User: A lone tyrosine sits on a helix at this site, with loops and leucines nearby. The target is a TrmB N-terminal domain-containing transcription regulator from Collinsella, and the binder is a nanobody.

Target sequence: MALPLMKSDIGLTDDQQRVYDLLNAVRPMAVGEILKEVDFSRSKLTKILQQLVSLGVVETSGVARGTKYRRLA

Starting nanobody: QVQLVESGGGLVQAGASLRLSCAASGSLSTVRILVEGWYRQAPGKQRELVAAIIVEEGTINYADSVKGRFTISRDRAKNMVYLQMNSLKPEDTAVYYCNFVTERRGRIFVSWGQGTQVTVSS

How do they meet?

Advisor: Every structure and every shift in binding here is computed from a model of the interface, and none is measured. Numbering runs sequentially along each chain, without an antibody scheme.

The nanobody's CDR3 lies along a target loop, where binder I108 and V110 form backbone hydrogen bonds with target L12 and I10. Binder I108 also rests against that tyrosine, Y20. CDR1 and CDR2 meet the end of the target chain at L72 and A73.

User: What does G106S do in CDR3?

Advisor: The glycine hydrogen bonds to target Q17 through its backbone. With serine, predicted binding is essentially unchanged, so the starting design remains the current lead. The same bond forms, which makes sense for a contact that needs no side chain.

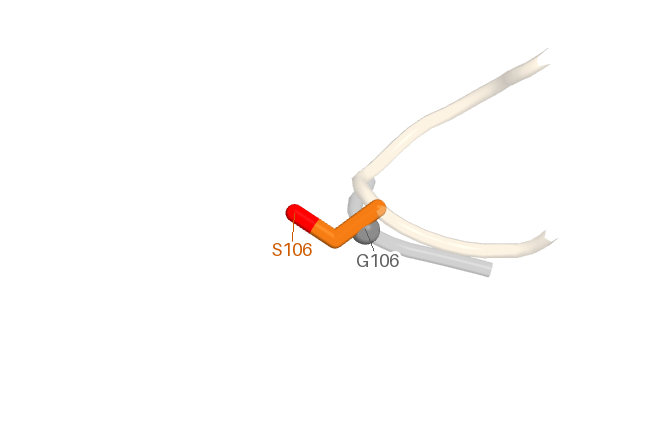
G106S is shown with the old residue in gray and the new in orange; target residues are blue in close-ups, though none is near enough to appear here. Dashes in these pictures mark polar contacts in a single prediction; the discussion ignores those that don't recur across predictions.

User: And V35R, in CDR1?

Advisor: The valine touches target L72. This mutant outperforms the start in silico and becomes the current lead. Arginine keeps that contact, reaches target G56 and hydrogen bonds to its backbone. Binder L34 moves from target A73 to L72, binder V101 also meets L72, and binder I108 gains target V57, while binder R107 loses its bond to target L12. Arginine probably suits this spot because its stem can cover a leucine while its tip reaches a backbone carbonyl.

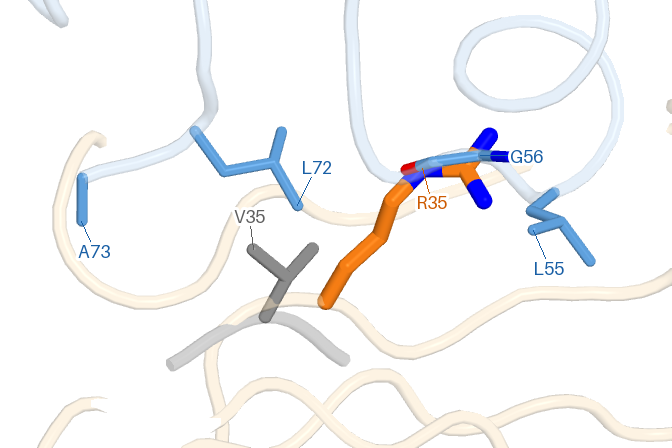
V35R is shown with target L55, G56, L72 and A73.

User: With R35 carried forward, what about F109Y?

Advisor: This CDR3 phenylalanine lies across target D9, I10 and G11. The modelled interaction stays about as strong, and the change is not kept. Tyrosine contacts only G11 of the three, so the added hydroxyl seems tolerated without offering anything by itself.

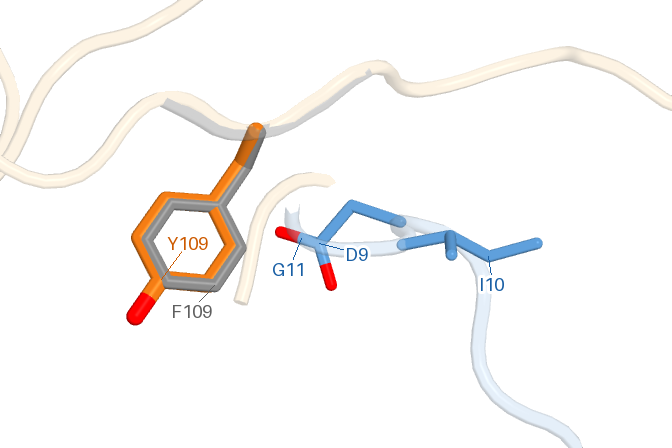
F109Y appears beside target D9, I10 and G11.

User: What if R107M and S111N come together?

Advisor: In the current lead's CDR3, R107 leans on target Q17 and S111 on target D9. The pair is predicted to impair binding. Methionine only grazes Q17, while asparagine stays on D9. Binder R32 gains a bond to the target A73 backbone and binder V110 meets target L55, but binder I108 leaves target V57. Losing the arginine is a plausible cause, though this mutant cannot separate the changes.

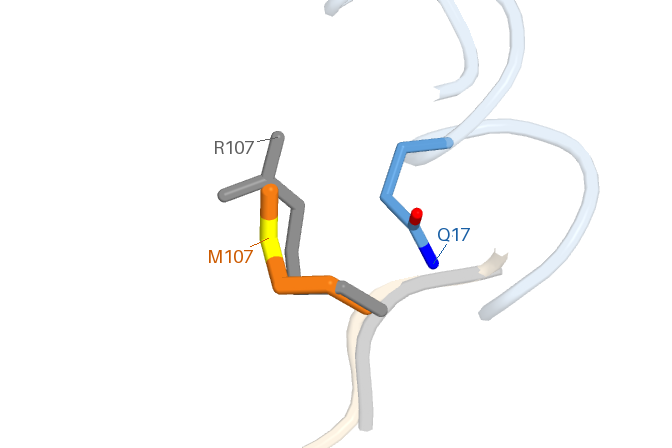
R107M is drawn with target Q17.

User: How does L34F fare?

Advisor: In CDR1, L34 sits against target L72. The modelled interaction gets much weaker with phenylalanine. The ring settles on target A73 instead, and binder V101 and I108 lose target L72 and V57, respectively. New contacts from binder R107 and W112 to target L12 and M6 do not compensate. The ring may be too bulky to fit beside the target leucine.

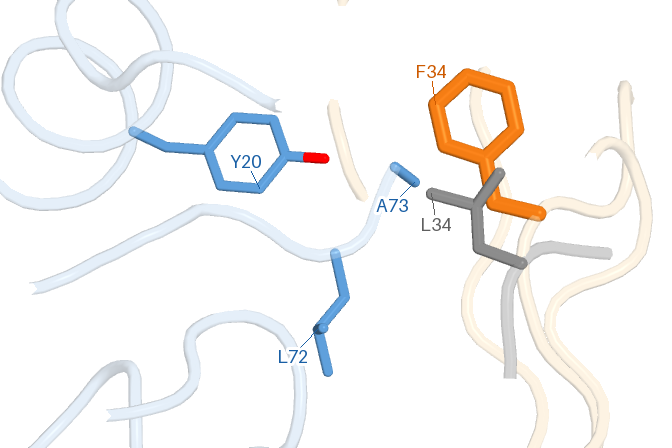
L34F is shown among target Y20, L72 and A73.

User: What happens with R35L?

Advisor: The arginine touches target G56 and L72 and bonds to the G56 backbone. Leucine underperforms it in silico. Only the L72 contact survives, and binder L34 and V101 slip off that leucine. A salt bridge between binder E57 and target R70 also goes. Since valine and leucine both trail arginine, reach and a hydrogen bond donor seem to matter here beyond hydrophobic contact.

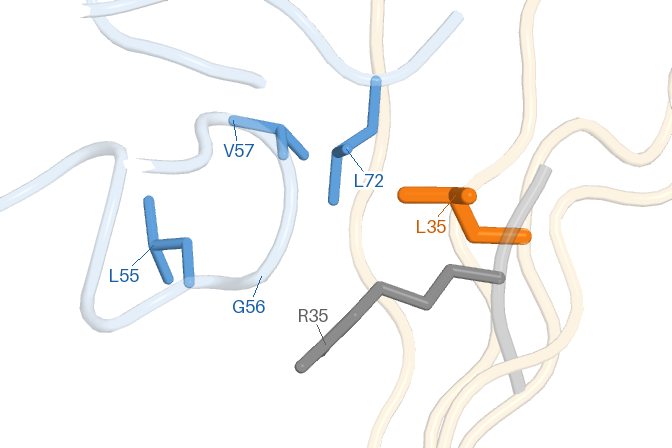
R35L appears with target L55, G56, V57 and L72.

User: And R107S on its own?

Advisor: Binder R107 rests against target Q17. Serine is predicted to destabilize the complex. It hardly reaches Q17, and binder L34 loses target L72. Methionine also makes little contact with Q17, which suggests that this position benefits from arginine's combination of length and a charged tip.

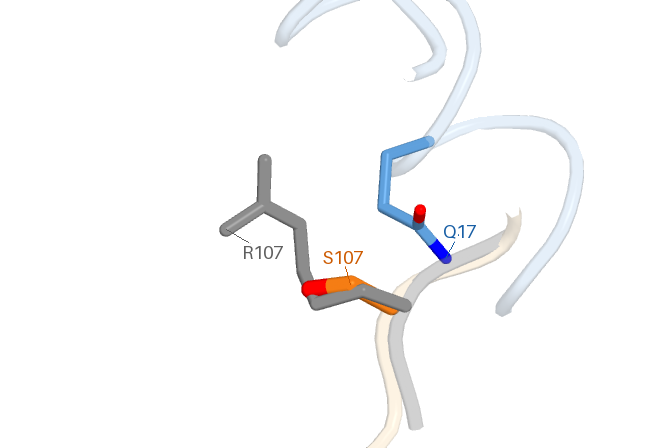
R107S is shown next to target Q17.

User: What do V101Y and G106E do together?

Advisor: In CDR3, V101 contacts target V57 and L72, and the G106 backbone bonds to target Q17. The mutant underperforms by a wide margin in silico. Its placement on the target is too uncertain to describe new contacts. Tyrosine might crowd the hydrophobic patch, or glutamate might disturb the loop, but neither change is isolated.

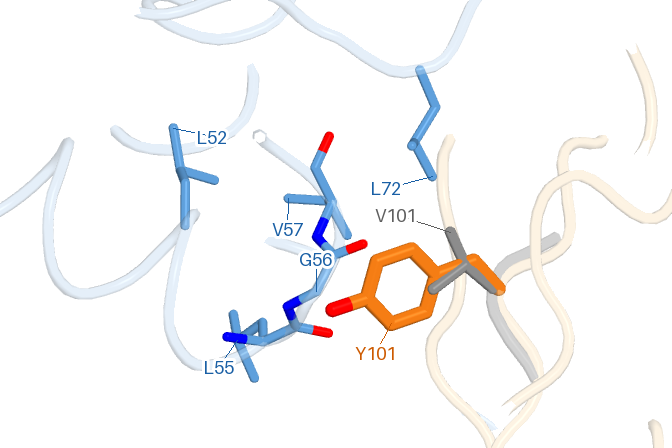
V101Y is laid onto the earlier design's pose, with target L52, L55, G56, V57 and L72.

User: What about I108S?

Advisor: Binder I108 nestles against target L12, Y20 and V57, while its backbone bonds to target L12 and Q17. Serine is predicted to impair binding severely, and no reliable arrangement emerges. It has the same backbone groups, so the likely loss is the hydrophobic side chain, which may hold those groups in place.

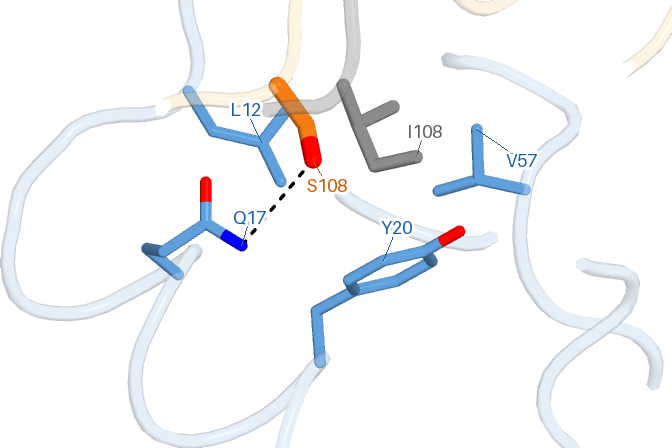
I108S is drawn with target L12, Q17, Y20 and V57.

User: How does I54V compare, in CDR2?

Advisor: The isoleucine touches target L72. The mutant performs about level with the current lead in silico and is not adopted. Valine still reaches L72, although binder L34 no longer does. Isoleucine's extra carbon apparently contributes little.

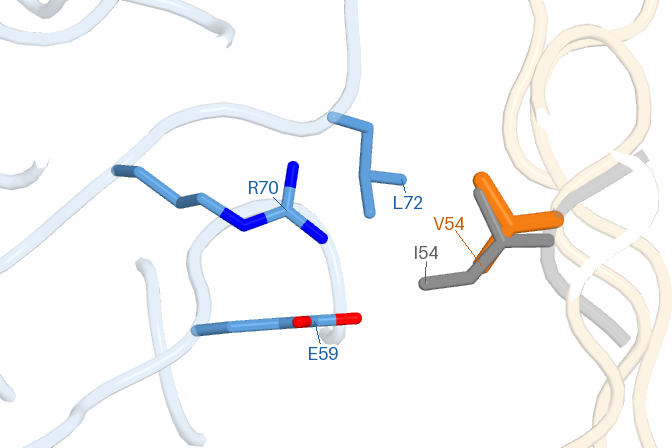
I54V appears with target E59, R70 and L72.

User: What does L34V do?

Advisor: The binder leucine contacts target L72. With valine, the modelled interaction gets weaker. Valine touches both target L72 and A73, but binder V101 loses L72. A shorter side chain may draw CDR1 into a less favorable fit, so touching more residues need not mean packing better.

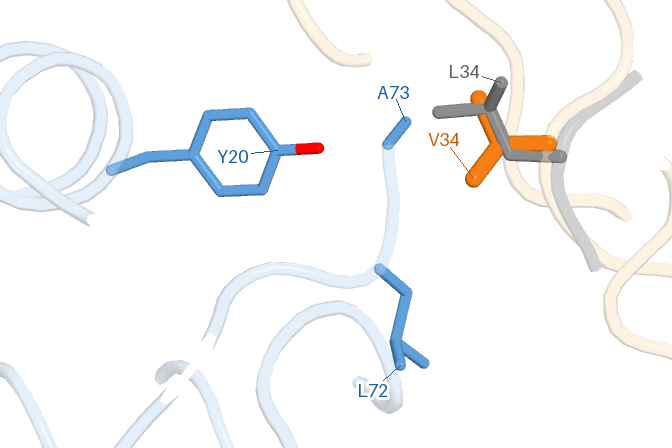
L34V is shown with target Y20, L72 and A73.

User: And E57I, in the binder's CDR2?

Advisor: The glutamate forms a salt bridge with target R70. Replacing it is predicted to destabilize the complex. Isoleucine finds no lasting partner, and binder I108 loses target V57, though binder L34 gains target A73. The simplest reading is that a hydrophobic side chain cannot replace the charge pairing.

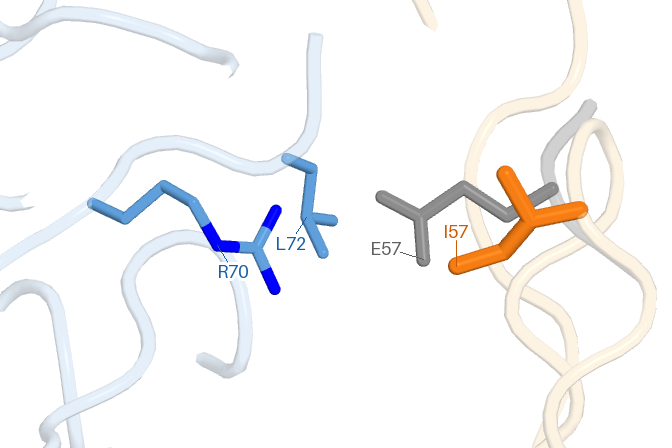
E57I is drawn near target R70 and L72.

User: What comes of L34I with F109Y?

Advisor: Binder L34 meets target L72, and binder F109 covers target D9, I10 and G11. Predicted binding holds about steady, and the current lead stays. Isoleucine touches target L72 and A73, and tyrosine touches target D9 and G11. Binder R107 regains its bond to target L12, while binder V101 loses target L72. As F109Y alone is neutral, isoleucine seems an acceptable substitute, perhaps because it matches leucine's size.

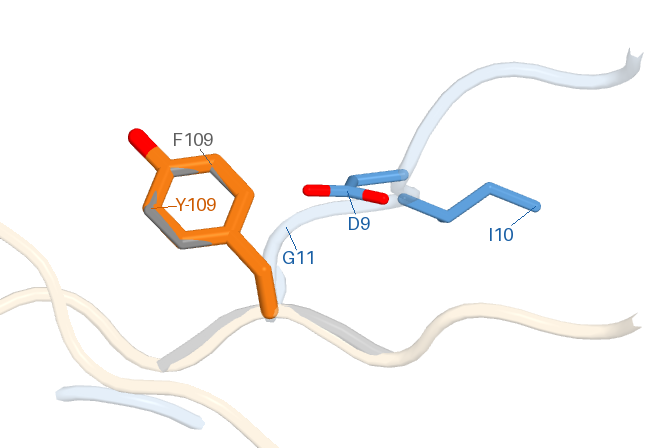
F109Y from this pair is shown with target D9, I10 and G11.

User: And V101I with F109Y?

Advisor: Binder V101 sits on target V57 and L72, and F109 on the target loop from D9 to G11. This pair is predicted to improve binding, and both changes join R35 in the current lead. Isoleucine adds target G56 to the valine's contacts, while tyrosine touches target D9 and G11. Binder L34, R107 and V110 gain target A73, L12 and L55, respectively, while binder R35 and I108 lose target L72 and V57.

Because F109Y alone makes little difference, V101I is the likelier source, although the two could cooperate. One added carbon may fill spare room on the hydrophobic patch.

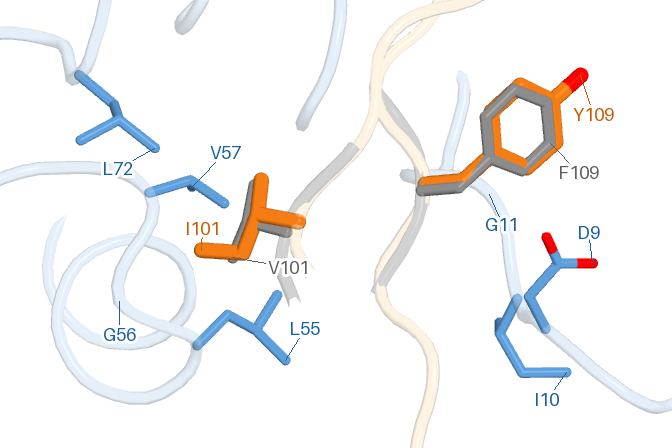
V101I and F109Y appear with target D9, I10, G11, L55, G56, V57 and L72.

User: On that background, what does T30I do?

Advisor: This CDR1 threonine has no consistent contact with the target. The mutant underperforms the current lead in silico. Isoleucine makes no consistent contact either, while binder R35 regains target L72 and binder V110 loses target L55. These contacts do not clearly explain the result.

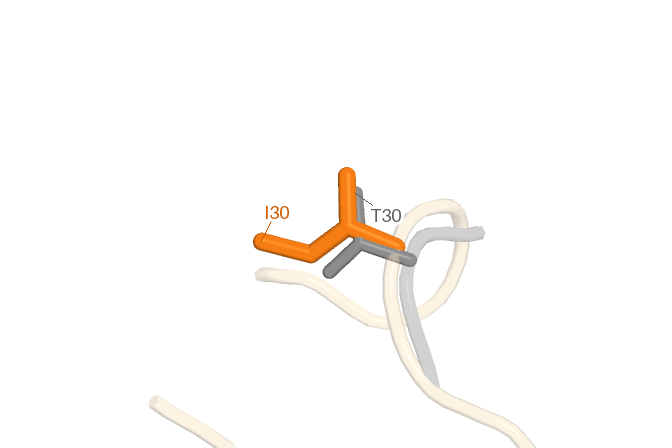
T30I is shown with no target residue close enough to draw.

User: What about I54D?

Advisor: Binder I54 lies against target L72. Aspartate is predicted to stabilize the complex, making this mutant the current lead. It scarcely brushes L72, and the nanobody shifts on the target. Its framework residue R47 now hydrogen bonds to the backbones of target V53 and S54. Binder R35 returns to target L72, binder L34 leaves it, and binder I101 loses target G56. The gain probably comes from the new orientation, since the aspartate itself contacts so little.

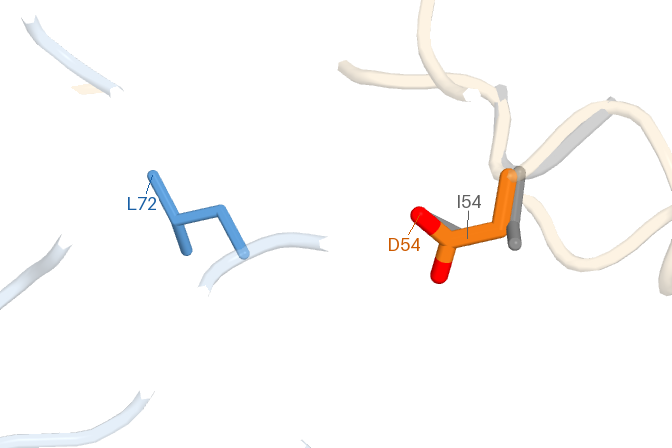
I54D is shown with target L72, with the old binder laid onto the new pose.

User: With D54 kept, how do Y109V and S111D fare?

Advisor: Binder Y109 now spans target D9, I10 and G11, and binder S111 touches D9. The modelled interaction gets far weaker, with no dependable pose to inspect. Valine removes a broad ring from the loop, and aspartate could repel target D9. Either or both may be responsible.

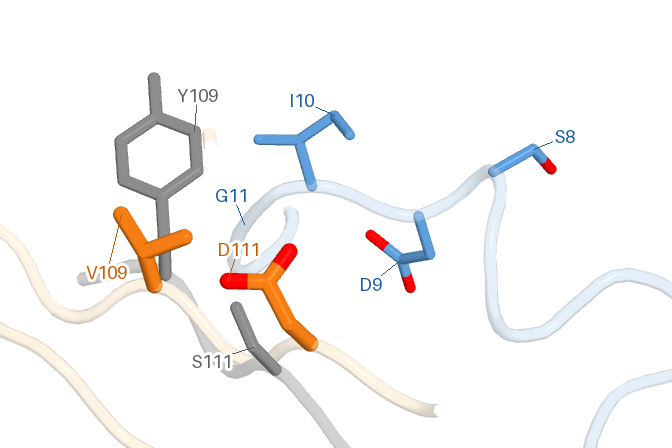
Y109V and S111D are drawn with target S8, D9, I10 and G11.

User: And I108A with S111Q?

Advisor: Binder I108 contacts target L12, Q17 and Y20, with backbone bonds to the first two, while binder S111 meets target D9. These changes are predicted to destabilize the complex greatly, leaving its geometry uncertain. The result resembles I108S and fits the loss of a hydrophobic anchor, although the glutamine may contribute.

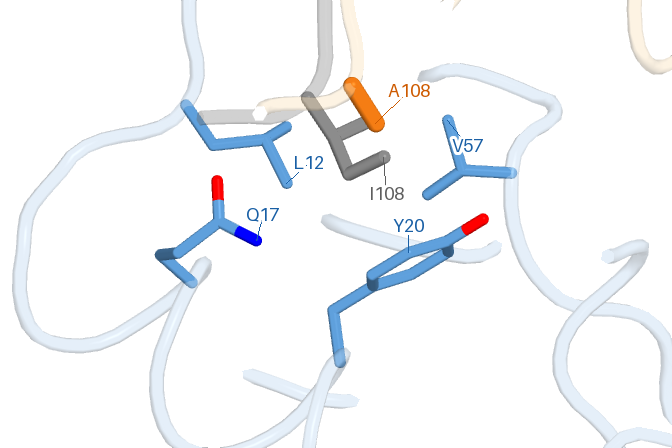
I108A appears with target L12, Q17, Y20 and V57.

User: Which design comes out best overall?

Advisor: The one carrying V35R, I54D, V101I and F109Y. It far outperforms the start in silico, and its interface is confidently predicted. In this complex, binder R35 bonds to the backbone of target L72 rather than G56, and the nanobody's framework residues R47, Y97 and W112 gather around target L3.

Its sequence is: QVQLVESGGGLVQAGASLRLSCAASGSLSTVRILREGWYRQAPGKQRELVAAIDVEEGTINYADSVKGRFTISRDRAKNMVYLQMNSLKPEDTAVYYCNFITERRGRIYVSWGQGTQVTVSS

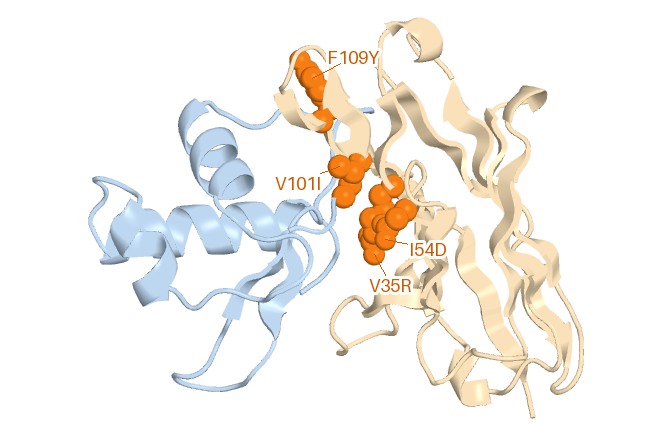
The whole final complex shows the target in pale blue and the binder in pale orange, with side chains that differ from the start as orange spheres.

User: So what does this target want from a binder?

Advisor: The predictions favor a CDR3 that pairs its backbone with target I10 and L12, anchored by binder I108 against target L12 and Y20. Around that anchor, they favor arginine at binder position 107, which finally pairs with target D14, and accept either phenylalanine or tyrosine at 109.

Near target V57, L72 and A73, they favor medium aliphatic side chains on the binder: isoleucine at 101 and leucine or isoleucine at 34. Binder arginines at 35 and 47 reach the target backbone, and glutamate at binder 57 can pair with target R70. Aspartate is preferred at binder 54, apparently through the shift that brings R47 into contact.

In the binder, the predictions argue against small residues at 107 or 108, phenylalanine or valine at 34, aliphatic replacements at 35 or 57, and isoleucine at 30. Tyrosine at 101, valine at 109 and acids at 106 or 111 also call for caution, though that evidence comes only from paired changes.